Scientist: A binder has to repay the cost of stripping water from its partner, which is awkward where helices and loops mix greasy, polar and charged side chains. That is the problem for this nanobody against a PRD domain protein from Anaerotruncus colihominis.

The target: MTTLDRVKNVEEKMELTPELSASVEKHVPALLEDLEREGVAFDENSGIGFISHAINLVKRLESGEKVNDLGEDVLSQLEKDALNASRKVLEPIEKAYGITLDHSELALVTIHVQAAMMKMKKA

The starting nanobody: QVQLQESGGGLVQAGGSLRLSCAASGSDFIILGAGWYRQAPGKEREQVAGIRGLDNTNYADSVKGRFTISRDNDTVYLQMNSLKPEDTAVYYCAARIFELGDKFILRRYWGQGTQVTVSS

The two are predicted to dock like this:
């Protein structure tokens, strides 16, 4: 099953407009592939959760909507390697939209990445 | 909503061992960090062990070398070895949990507590 196929399976449950689906399919598979290059793999369940989050991230970028503020200290509570991987893989989507994601968006991506890294260490 | 439930407490002789577990249950959550706390009668609650991520641990001086905190994705453990009568207390699990529902909420949860009694 390809990365794009994994993304499409999640999209089918979300009823996205064709325009939003095009943006999702441009950015979300690339995000997953970049994470794989950083050594981060998601299992079936965690992958569904991350892809759903990433689709909603693209949706927020398209609409200008923001997530709730998680507080400035949230990043200091995250594992450094998860945070570094997240910053790196988010650069292309930041450039595509001409923005820098705030600390709450960065933290949300990092929490999923960190959870995946923890599962890999225990496997 | 997330709930924490402790288990593994009980009565043990001095020098013995106990293993406490703290199971988190609920829909879509990630445990960011956790700790074990204890409170003896007439005393203030104190942290005995903490963990951030998978392996960033810390311990109170009174338990260092005897207690080991560990975790998996949804459960936090406290291995207690070489127990002393002064370890007698109610032990509480606490965790910082990120809920992934309609809103993203980072919240601290407490368990109900489990009694540990160490007889001489």

Colleague: Every structure and binding change here is computed by a model, not measured. Numbering runs sequentially along each chain, with no antibody scheme.

Scientist: The first step is I30K in CDR1. The starting binder has no reliable placement, so I30 has no known partners. Rate this mutation for binding.

Colleague: Predicted to be greatly beneficial, and it becomes the running best. K30 rests against target I111 and A115. Its hydrocarbon stem probably covers them while its charged tip stays wet.

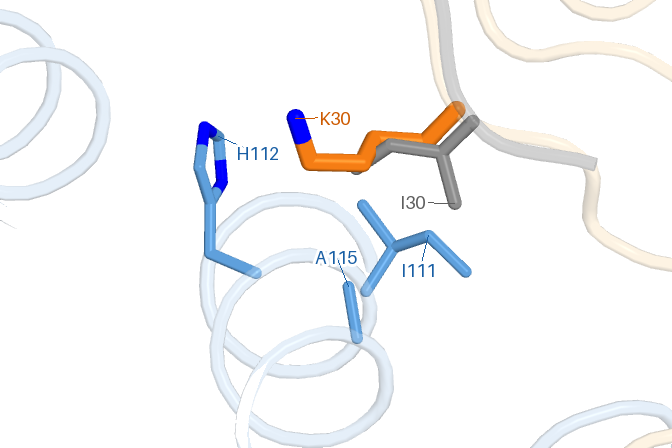
I30K beside target I111, H112 and A115, with the old side chain gray, the new one orange and target residues blue. Only one of the repeated predictions is pictured each time, with dashes for its possible hydrogen bonds; the description keeps to bonds found in a majority of the models.

Scientist: Next is L54A+F104I. In CDR2, L54 touches target M118, K121 and K122. In CDR3, F104 meets target H53, V67 and L108, and its backbone hydrogen-bonds to N68. Before I order it, does it hurt binding?

Colleague: No, it is predicted to help, and both mutations stay. A54 gains a backbone hydrogen bond to target E79. I104 keeps the bond to target N68 and touches L70 and L108, though binder R71 loses its bond to target K122. Smaller side chains may let the loops settle closer, but neither earns separate credit.

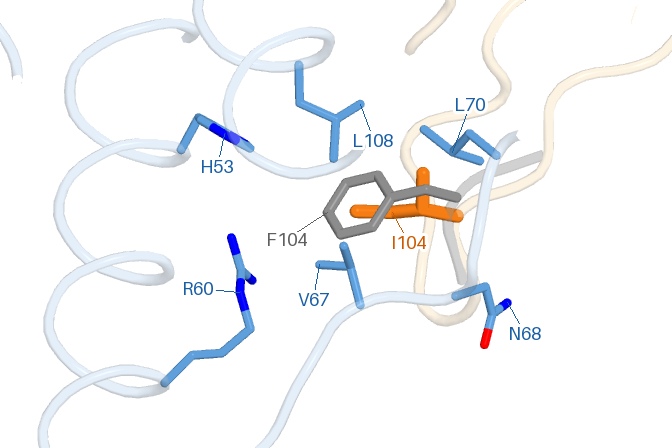
F104I among target H53, V67, N68, L70 and L108.

Scientist: L106 in CDR3 leans on target V74. Is L106K tighter or looser than the running best?

Colleague: Much looser, by prediction, with no dependable placement. Putting a charge against valine probably spoils a nonpolar contact.

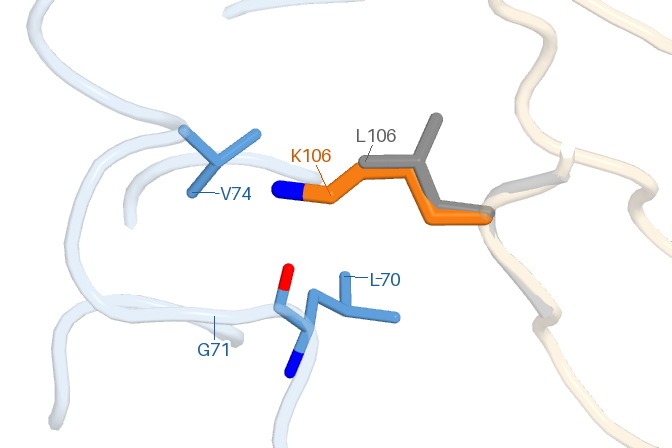
L106K laid onto the earlier pose, near target L70, G71 and V74.

Scientist: R52 in CDR2 hydrogen-bonds to the backbone of target S76 and touches Q77. F98 in CDR3 covers target L70, V74, L108 and I111. Is R52Y+F98T favourable or unfavourable?

Colleague: Strongly unfavourable in the model, which finds no convincing complex. Tyrosine may miss arginine's hydrogen bond, and threonine may be too small and polar for that greasy patch.

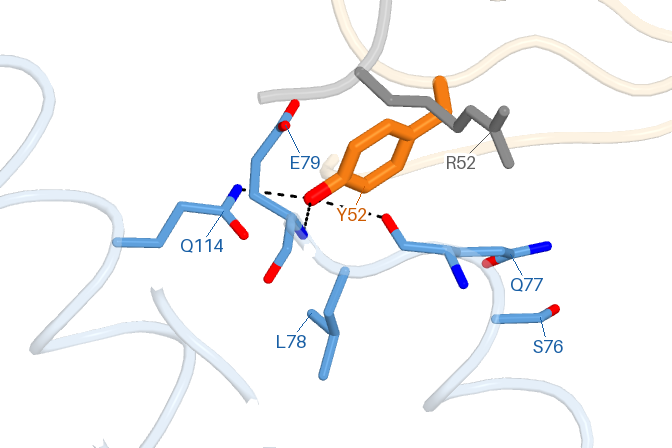
R52Y near target S76, Q77 and E79.

Scientist: R52K alone alters that same contact with target S76 and Q77. Is it tolerated without loss of affinity?

Colleague: No, predicted affinity falls sharply. The binder sits differently, with K52 only grazing target D73 and Q77. Charge alone seems insufficient; arginine's broad, hydrogen-bonding head probably matters.

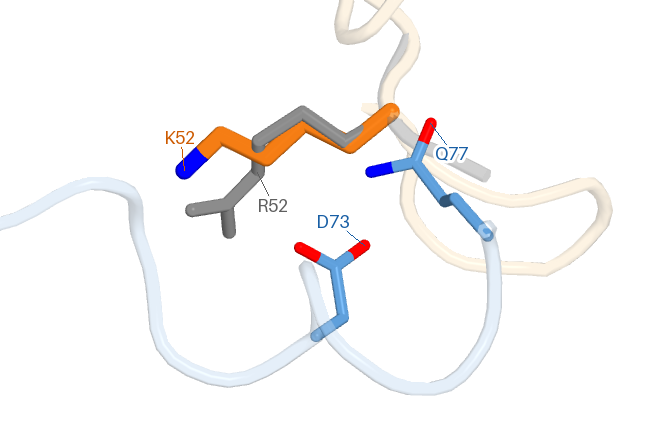
R52K near target D73 and Q77, with the old binder laid onto the new pose.

Scientist: L32 in CDR1 lies against target Q77 and L78, and K103 in CDR3 against target N68. Is L32M+K103D deleterious?

Colleague: Yes, severely so in the prediction, and no reliable arrangement remains. Losing leucine's branched shape or reversing the lysine's charge could each be responsible.

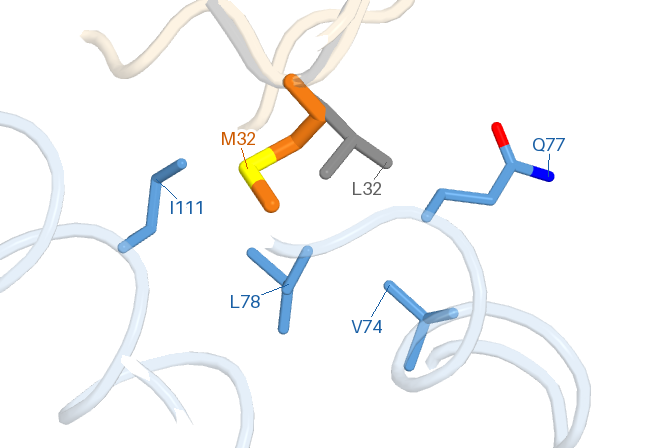
L32M laid onto the earlier pose, near target V74, Q77, L78 and I111.

Scientist: Binder K30 contacts target I111 and A115, while G53 in CDR2 just brushes target E79, Q114 and M118. How do you rate K30R+G53D?

Colleague: Expected to be very harmful, with the docking left uncertain. Aspartate may crowd the site and repel target E79, although the bulkier arginine could also contribute.

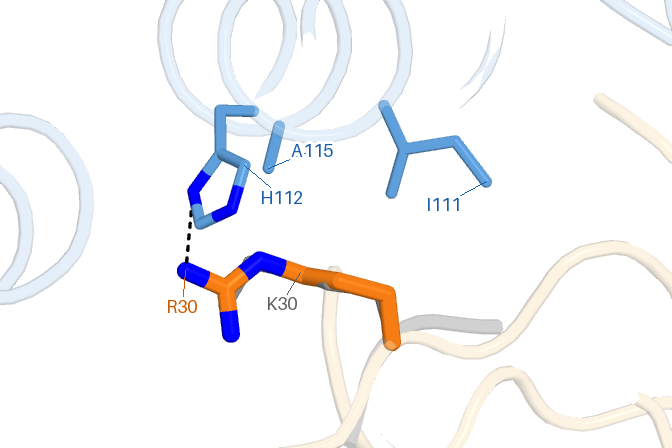
K30R beside target I111, H112 and A115.

Scientist: G53F+I104Y replaces that glycine along with binder I104, which touches target L70 and L108 and bonds to N68. Would ordering it cost me binding?

Colleague: Yes, predicted binding suffers badly, and no trustworthy interface emerges. Two added rings may demand more room than the site offers.

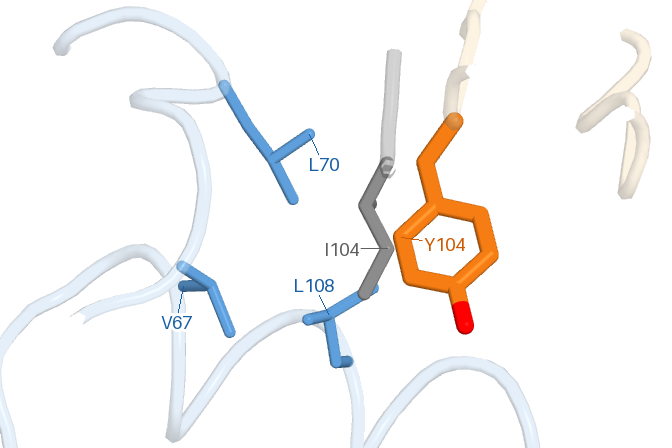
I104Y near target V67, L70 and L108.

Scientist: Binder L32 touches target Q77 and L78, and D55 in CDR2 sits near the likewise negative target E79. Is L32Q+D55G tighter or looser?

Colleague: Far looser as modelled, with no settled placement. Any relief of repulsion is perhaps outweighed by making the leucine site polar or the loop more flexible.

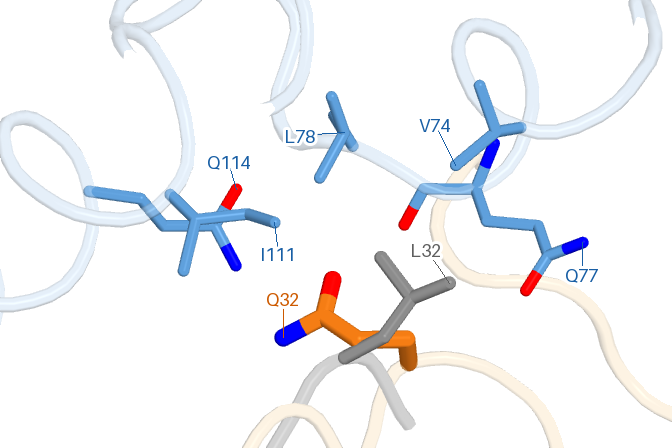
L32Q among target V74, Q77, L78 and I111.

Scientist: D55R+F98I changes that same aspartate and the binder ring covering target L70, V74, L108 and I111. State whether it is favourable or unfavourable.

Colleague: Favourable, by prediction, and this becomes the running best. R55 forms salt bridges with target E79 and D81, plus a backbone hydrogen bond to E79. I98 retains target L108 and I111. Binder L32 gains target V74 and I111, and binder G53 bonds backbone to backbone with target Q77, though binder I104 loses target L70. Relieved repulsion and repacking around a smaller side chain are both plausible causes.

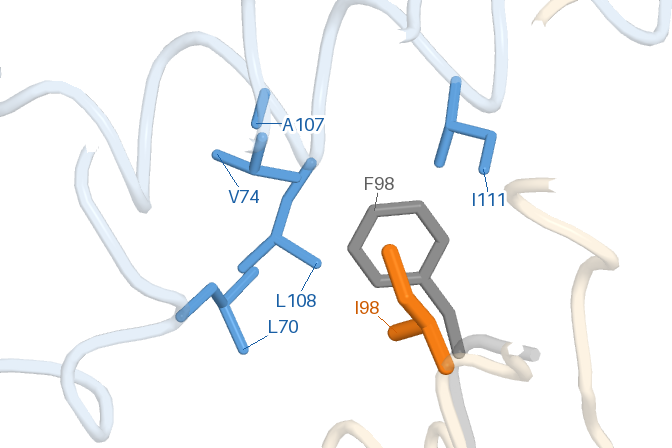
F98I among target L70, V74, L108 and I111.

Scientist: R96 in CDR3 hydrogen-bonds to target Q77. Is R96F tolerated?

Colleague: No, computed affinity drops steeply and the binder has no clear seat. Phenylalanine's ring cannot supply that hydrogen bond, which likely explains the loss.

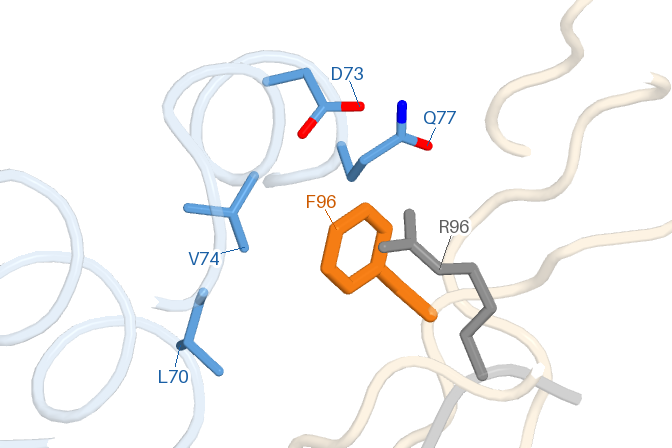
R96F near target L70, D73, V74 and Q77.

Scientist: In CDR3, L100 touches target H112, while I104 touches target L108 and bonds to N68. Is L100Y+I104Y deleterious?

Colleague: Yes, it is predicted to be deleterious. Yet Y100 adds a hydrogen bond to target H112, and Y104 adds bonds to target H53 and R60. Meanwhile, framework N73 loses target M118 and binder I98 loses target I111. The rings may gain their bonds at the expense of packing elsewhere.

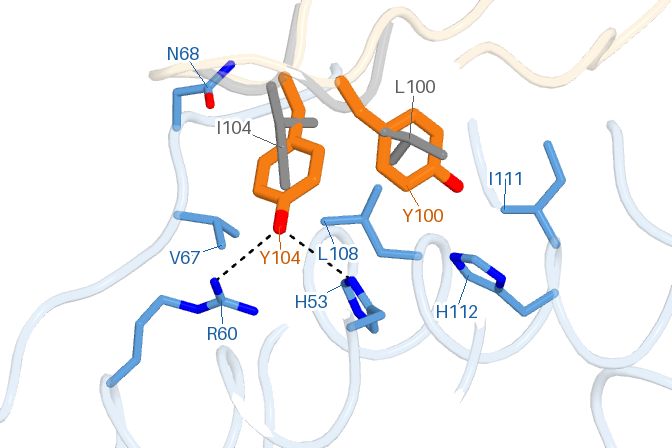
L100Y+I104Y with target H53, R60, N68, L108 and H112.

Scientist: Binder G53 has its backbone bond to target Q77, and binder K103 now only skims target N68. Rate G53N+K103N.

Colleague: Most likely very harmful, as the model gives no credible complex. With K103 so lightly engaged, I suspect the glycine replacement, though this step does not isolate it.

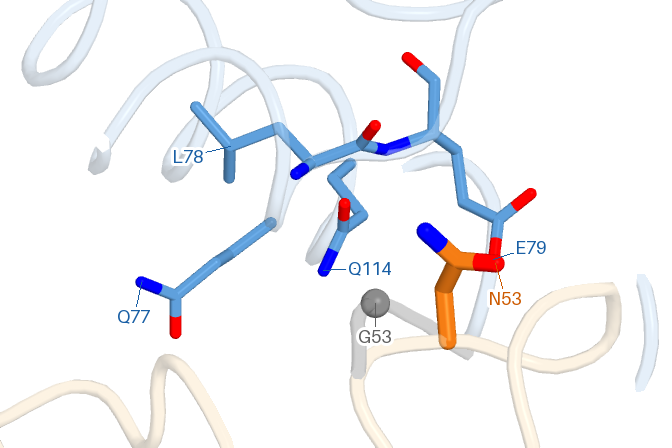
G53N laid onto the earlier pose, near target Q77, L78, E79 and Q114.

Scientist: K30S+G53V changes that glycine and binder K30, which now lies along target I111, H112 and A115. Before it goes on the order sheet, does it hurt?

Colleague: Yes, expected binding suffers greatly, and the placement becomes unreliable. Serine may be too short to cover that surface, and valine may obstruct the backbone's approach.

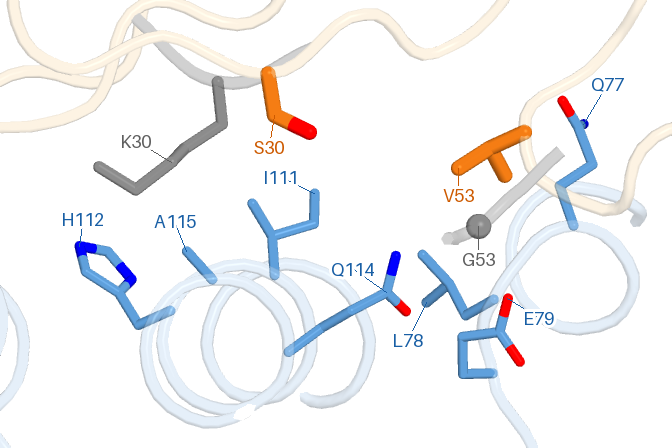
K30S+G53V with target Q77, E79, I111, H112 and A115.

Scientist: Binder R55 makes salt bridges with target E79 and D81 and a backbone bond to E79. Is R55H tighter or looser?

Colleague: Neither; predicted affinity is about the same, so R55 stays. H55 keeps only the backbone bond, suggesting that the salt bridges are dispensable.

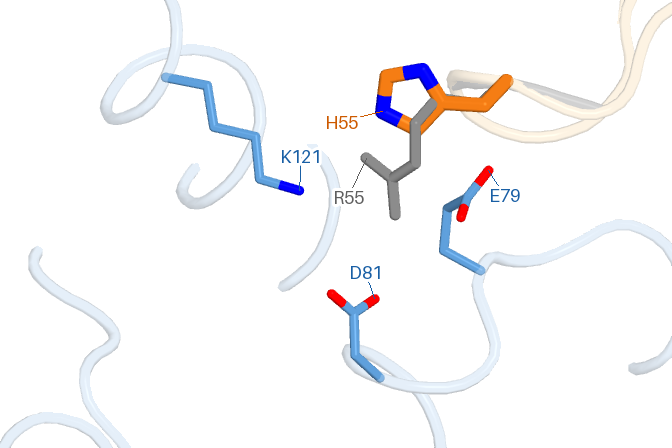
R55H near target E79, D81 and K121.

Scientist: Which design comes out best overall?

Colleague: The one carrying I30K+L54A+D55R+F98I+F104I, predicted to bind far better than the start, with a confidently modelled interface.

Its sequence: QVQLQESGGGLVQAGGSLRLSCAASGSDFKILGAGWYRQAPGKEREQVAGIRGARNTNYADSVKGRFTISRDNDTVYLQMNSLKPEDTAVYYCAARIIELGDKIILRRYWGQGTQVTVSS

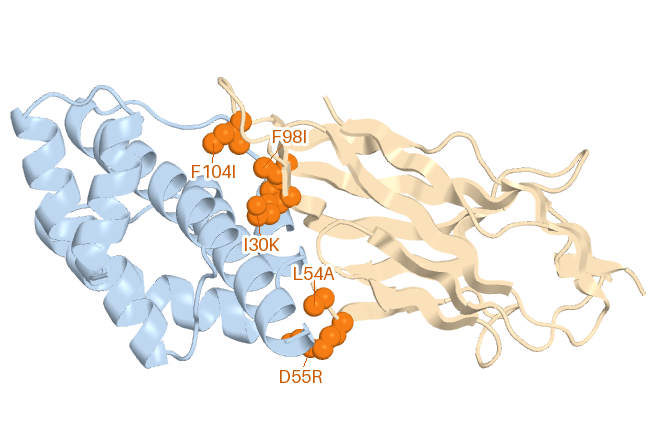
The final complex, with the target pale blue, the binder pale orange and side chains differing from the start as orange spheres.

Scientist: So what does this target want from a binder?

Colleague: The predictions favour aliphatic contact across target V74, L78, L108, I111, H112 and A115, supplied by binder L32, I98, L100, I104 and the stem of K30, the only individually isolated gain. They also favour binder arginines at 52 and 96 against target Q77, and backbone bonds from binder G53, A54, R55 and I104 to target Q77, E79 and N68. Histidine serves about as well as arginine at 55. Framework R71, D72 and N73 extend the interface over target A115, M118 and K122.

The predictions argue against lysine at binder 106 or 52, phenylalanine at 96, and paired tyrosines at 100 and 104. Keeping binder G53 and L32 and avoiding an acid near target E79 also look prudent, though that evidence comes only from paired mutations.